# Fitting an antibody to a TonB C-terminal domain

An antibody facing exposed β-strands has to cover greasy side chains while satisfying the charges and backbone groups beside them, which lose their water on burial. This site on a TonB C-terminal domain-containing protein from Flavobacterium posed that problem, with leucines and phenylalanines flanking a neighbouring arginine and aspartate.

Target sequence: MIIITSCQKESSKPAIVNPPLKVKKEAPKKTVFEYGVDENDKEIYNRTLVDSSPEYPGGINKFNIFLTKTYVMPKEAVENEAMGGIFTSFVIEKDGTLSQIKLLRDFGYGSGEELVRVLKLSPNWTPALKGGKRVRYIYSFPFYVK

Starting antibody variable domains: VH: QVQLQESGPGLVKPSETLSLTCTVSGFSEYSGFWHWVRQAPGKGLEWLGVIFPEGYQQYNTPFTSRLTISVDTSKNQFSLKLSSVTAADTAVYYCARSDSRYEDHWGQGTLVTVSS VL: EIVLTQSPDFQSVTPKEKVTITCRASQSLYNMLHWYQQKPDQSPKLLIKHVKQLTSGIPSRFSGSGSGTDFTLTINSLEAEDAATYYCQQDYFPTITFGQGTKLEIK

All structures and outcomes were computed, not measured, and reflect how a prediction model rated each variant's interface. Numbering runs sequentially along each chain, and H1–H3 and L1–L3 denote the heavy-chain and light-chain binding loops.

## Heavy-chain E54N

Heavy-chain E54N came out about level with the starting design in the prediction and was not kept. The H2 glutamate had rested against target I138 and S140, whereas asparagine, in a shifted pose, hydrogen-bonded to target S89. One set of strand contacts apparently made up for the other.

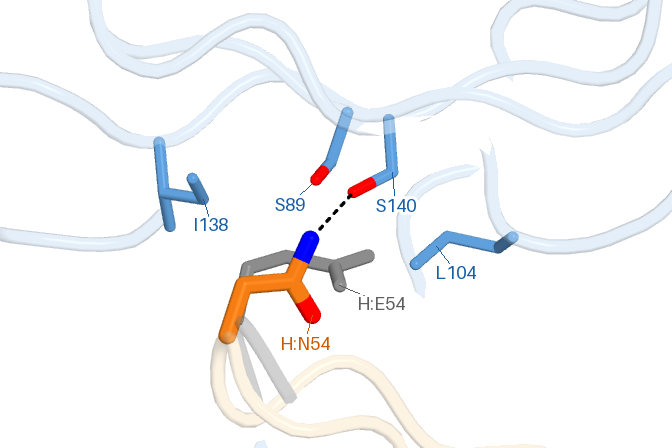
Heavy-chain E54N near target S89, L104, I138 and S140, with the old side chain gray, the new one orange and target residues blue. Dashes in these pictures mark polar contacts in a single prediction; only those that persist from model to model count as bonds in the text.

## Heavy-chain D99F + light-chain D91Y

Heavy-chain D99F + light-chain D91Y underperformed the starting design in silico. Heavy-chain D99 in H3 had only grazed target L104, while light-chain D91 in L3 had formed a salt bridge with target R105. The variant could not be placed reliably. Aromatic bulk or lost charge may have hurt, but neither mutation was tested alone.

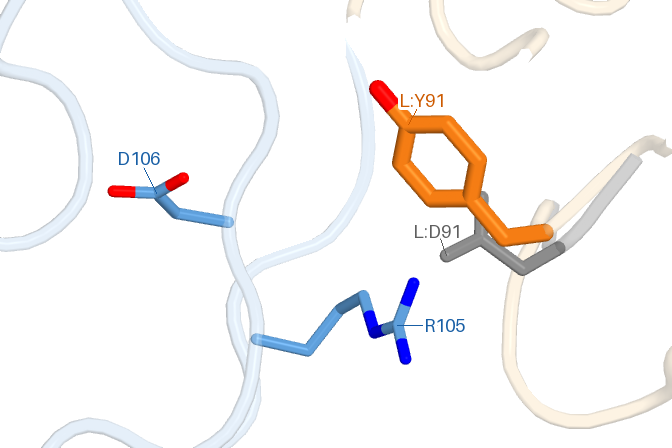
Light-chain D91Y overlaid on the earlier pose, beside target R105 and D106.

## Heavy-chain Y102E

With heavy-chain Y102E, the modelled interaction got weaker. The H3 tyrosine had lain against target R105. Glutamate might seem a natural partner for arginine, yet no dependable pose emerged. Perhaps it offered too little packing surface, or its charge was unwelcome near target D106.

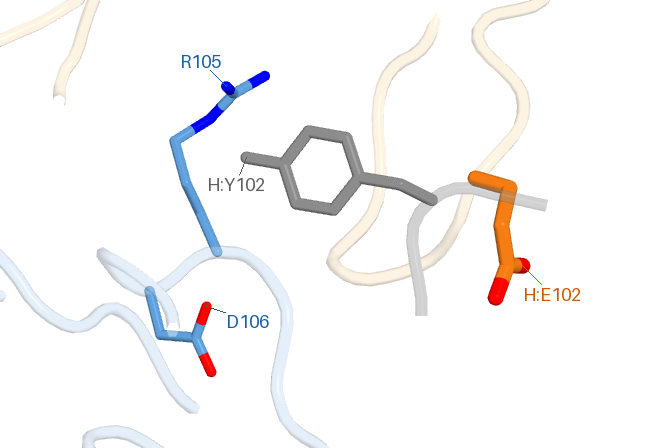
Heavy-chain Y102E with target R105 and D106.

## Heavy-chain Y102R + light-chain N31L

Heavy-chain Y102R + light-chain N31L roughly tied with the starting design in silico and was set aside. The arginine still lay against target R105, despite their like charges. In L1, leucine exchanged asparagine's packing and hydrogen bond with target F107 for contact with target A82 and Y109. The pose moved, and heavy-chain F33 left target L104. Gains and losses may have cancelled.

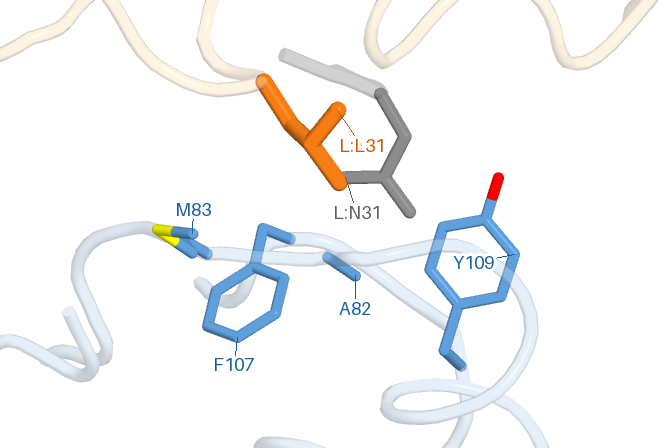
Light-chain N31L among target A82, M83, F107 and Y109.

## Light-chain Y30R

Light-chain Y30R came out behind in the prediction. The L1 tyrosine had leaned on target M83, and the variant had no trustworthy pose. Aromatic rings pair well with methionine's polarizable sulfur, so a flexible, charged arginine was plausibly a poor substitute.

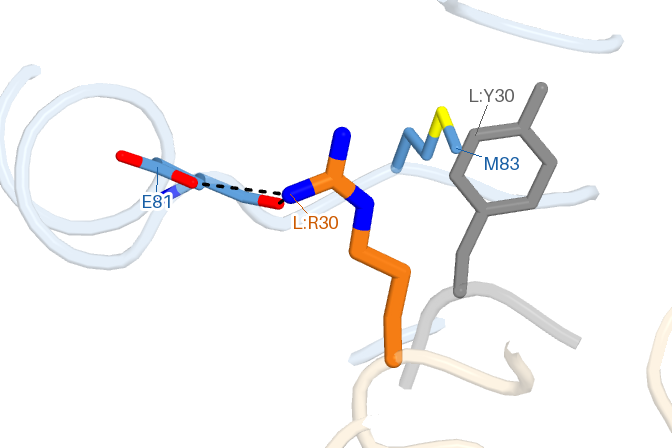
Light-chain Y30R beside target E81 and M83.

## Light-chain M32I

Light-chain M32I left the modelled interaction about unchanged and was not adopted. The L1 methionine had contacted target D106 and F107, but the shorter, branched isoleucine only brushed target G85. As the pose shifted, light-chain N31 lost its hydrogen bond to the target F107 backbone, while heavy-chain D99 gained a backbone hydrogen bond to target R105, possibly compensating.

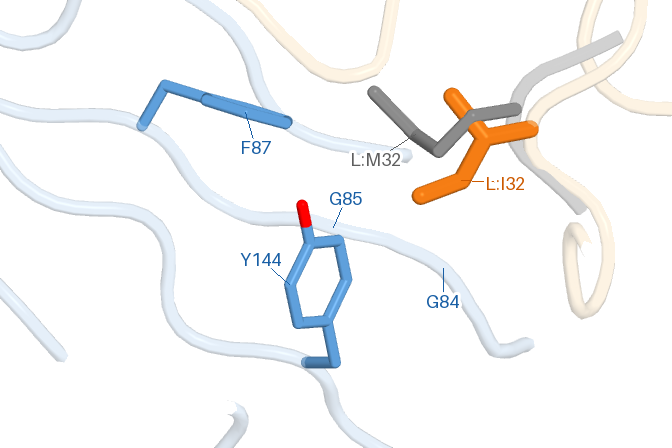
Light-chain M32I with target G84, G85, F87 and Y144.

## Light-chain F93L

Light-chain F93L finished roughly even with the starting design in the prediction and was left out. The L3 phenylalanine had nestled against target F87, P142 and Y144. Leucine, in an altered pose, merely skimmed target R105 and Y144, suggesting that the ring's packing was dispensable.

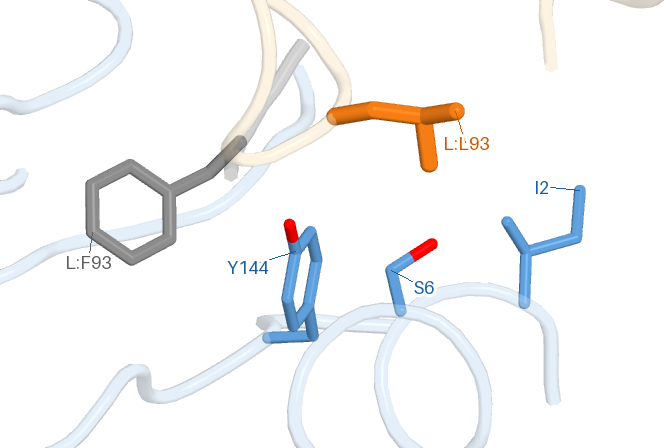
Light-chain F93L with target I2, S6 and Y144.

## Heavy-chain P53I + S100W

The modelled interaction weakened with heavy-chain P53I + S100W, and the pose became uncertain. The H2 proline had made no consistent target contact, but the H3 serine had sat against target L103 and L104, hydrogen-bonding to the backbone of each. Tryptophan may have crowded this close approach, or removing proline may have reshaped H2.

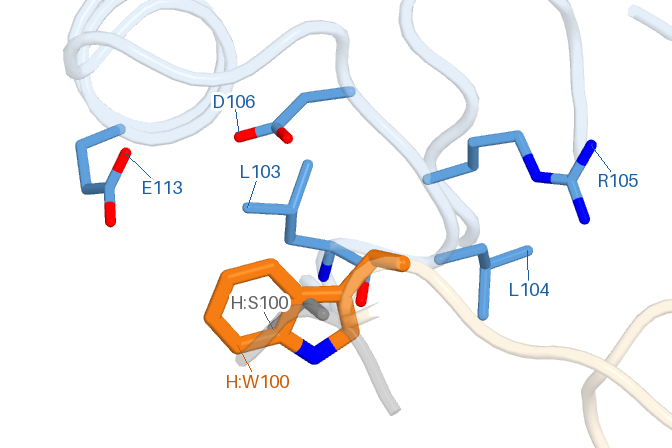
Heavy-chain S100W near target L103, L104, R105, D106 and E113.

## Light-chain H50M

Light-chain H50M underperformed in silico, leaving the starting antibody as the best design so far. The L2 histidine had touched target F107 and hydrogen-bonded to the backbone of target D106. Methionine's side chain cannot donate such a bond and has no ring, which may explain why no convincing pose was found.

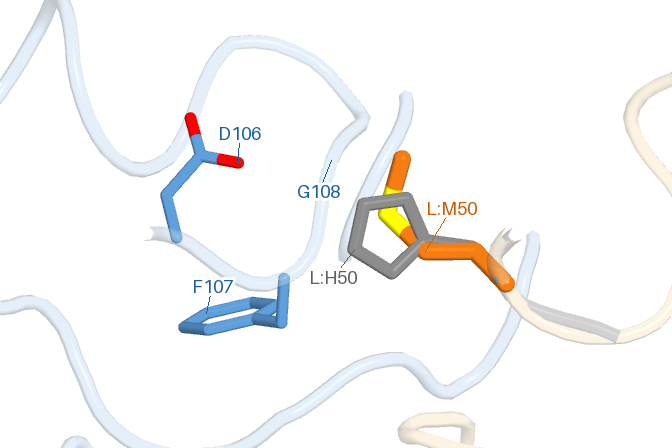
Light-chain H50M overlaid on the earlier pose, beside target D106, F107 and G108.

## Heavy-chain Y30N

Heavy-chain Y30N outperformed the starting design in silico and became the best design so far. Neither tyrosine nor asparagine at this H1 position touched the target consistently, so the contacts did not explain the gain.

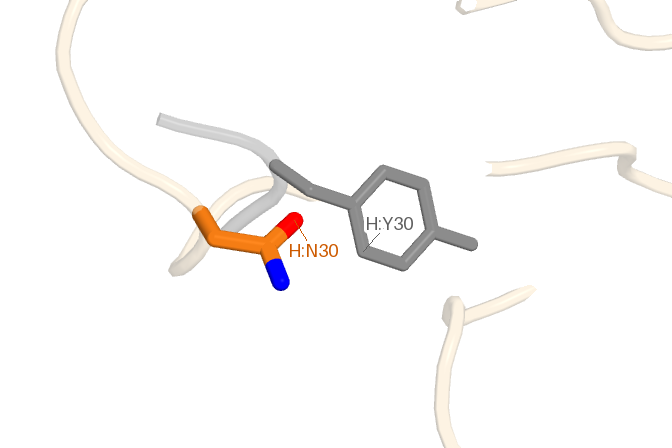
Heavy-chain Y30N, with no target residue near enough to draw.

## Heavy-chain S98Q + light-chain N31L

Added to the heavy-chain Y30N design, heavy-chain S98Q + light-chain N31L came out behind in the prediction. The H3 serine had hydrogen-bonded to target R105, which glutamine scarcely reached. Leucine gave up asparagine's bond to the target F107 backbone, but contacted target A82, M83, F107 and Y109 and made a backbone-to-backbone hydrogen bond with M83. Light-chain Q53 also lost contact with target Y109. Broader packing at one position evidently did not ensure a better interface, though neither mutation could be blamed alone.

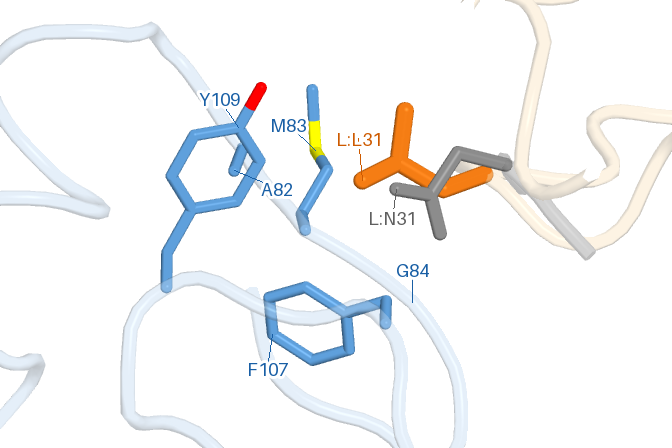
Light-chain N31L among target A82, M83, G84, F107 and Y109.

## Heavy-chain S100G + light-chain Y30D

Heavy-chain S100G + light-chain Y30D weakened the modelled interaction and was discarded. The serine had met target L103 and L104, and the tyrosine had covered target M83 and G84. No reliable pose remained. Glycine may have loosened H3, while aspartate would offer a charge to a largely nonpolar patch.

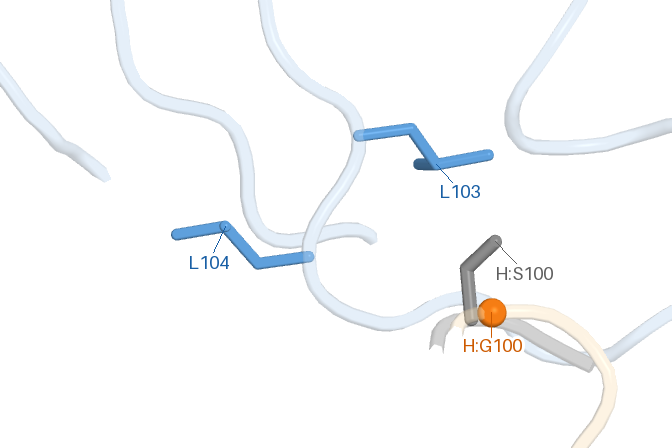
Heavy-chain S100G overlaid on the earlier pose, beside target L103 and L104.

## Heavy-chain Y56L + S98Y

Heavy-chain Y56L + S98Y came out far ahead in the prediction and joined heavy-chain Y30N in the best design so far. In H2, tyrosine had lightly touched target F87 and S140, and leucine lightly touched target S89, I138 and S140. In H3, the new tyrosine lost serine's hydrogen bond to target R105 and found no steady target partner.

Much happened elsewhere as the pose shifted. Light-chain M32 gained contact with target G85, and light-chain H50 gained packing and a hydrogen bond with target D106. Target R105 lost its contact with heavy-chain F33 and its salt bridge with light-chain D91, so that bridge was apparently not essential. The benefit probably came from reseating the antibody, and the credit belonged to the pair.

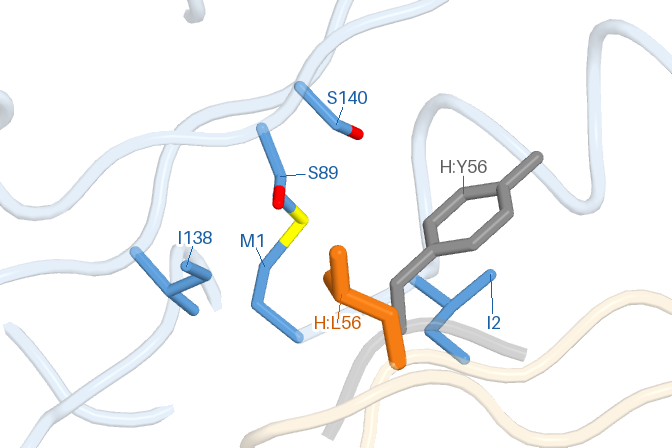
Heavy-chain Y56L with target residues including S89, I138 and S140.

## Heavy-chain F33L + S100D

Heavy-chain F33L + S100D underperformed the best design so far in silico and was dropped. The H1 leucine still met target L104, and the H3 aspartate still met target L103, although the pose moved. These contacts left the loss unexplained. Removing a ring or placing a charge against leucine could have been costly.

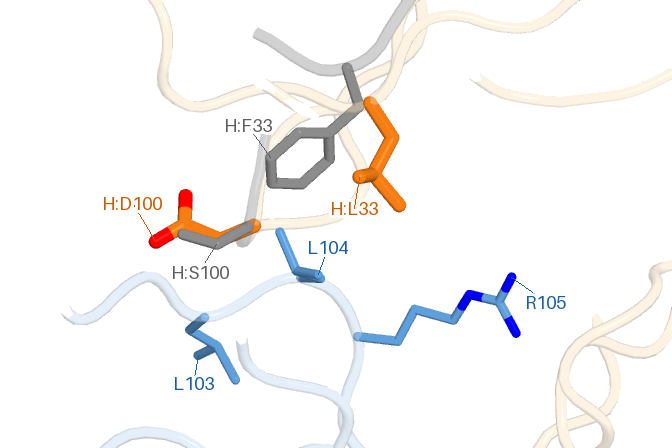
Heavy-chain F33L + S100D with target L103, L104 and R105.

## Heavy-chain R101K + light-chain F93H

With heavy-chain R101K + light-chain F93H, the modelled interaction got stronger, and both mutations were kept. The H3 arginine had lacked a steady target contact, whereas lysine just reached target E113. Histidine preserved the backbone hydrogen bond that phenylalanine had by then formed with target R105. A weak charge attraction or a more polar L3 might have helped, but such small contact changes did not settle the cause.

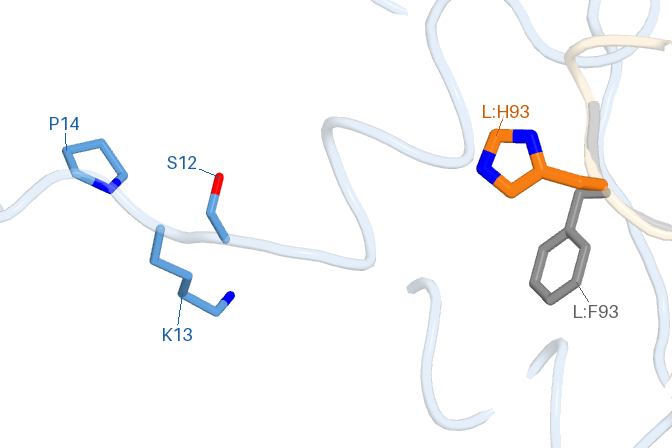
Light-chain F93H with target S12, K13 and P14.

## The resulting design and the target's preferences

The best design overall carried heavy-chain Y30N + Y56L + S98Y + R101K and light-chain F93H. It far outperformed the start in silico, with a confidently predicted interface.

Final sequences: VH: QVQLQESGPGLVKPSETLSLTCTVSGFSENSGFWHWVRQAPGKGLEWLGVIFPEGLQQYNTPFTSRLTISVDTSKNQFSLKLSSVTAADTAVYYCARYDSKYEDHWGQGTLVTVSS VL: EIVLTQSPDFQSVTPKEKVTITCRASQSLYNMLHWYQQKPDQSPKLLIKHVKQLTSGIPSRFSGSGSGTDFTLTINSLEAEDAATYYCQQDYHPTITFGQGTKLEIK

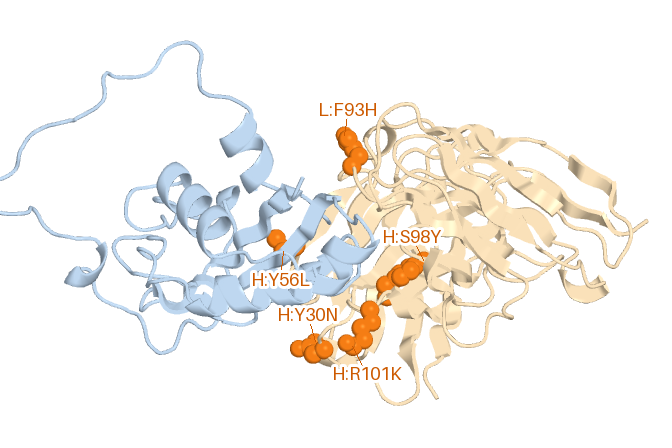
The final complex, with the target pale blue, the antibody pale orange and side chains that differ from the start as orange spheres.

The predictions favored an interface centred on target L103 through Y109. On the heavy chain, that meant aromatic F33 and F52 against target L104, a small, neutral S100 against target L103, and Y102 alongside target R105. At the edge, heavy-chain E54 paired with target K102, and heavy-chain L56 met target I138. That leucine is best kept with heavy-chain Y98, since they were only tested together.

On the light chain, the predictions favored aromatic Y30 over target M83, nonpolar M32 near target G84, G85 and F107, and a hydrogen-bonding ring, H50, against target D106 through G108. Light-chain D91, H93 and P94 held target R105 through backbone hydrogen bonds, without a salt bridge.

The predictions argued against glutamate at heavy-chain 102, charge at light-chain 30 and methionine at light-chain 50. Every replacement of heavy-chain S100 also fell behind, as did aromatics at heavy-chain 99 and light-chain 91 and glutamine at heavy-chain 98, though those warnings rested on paired mutations.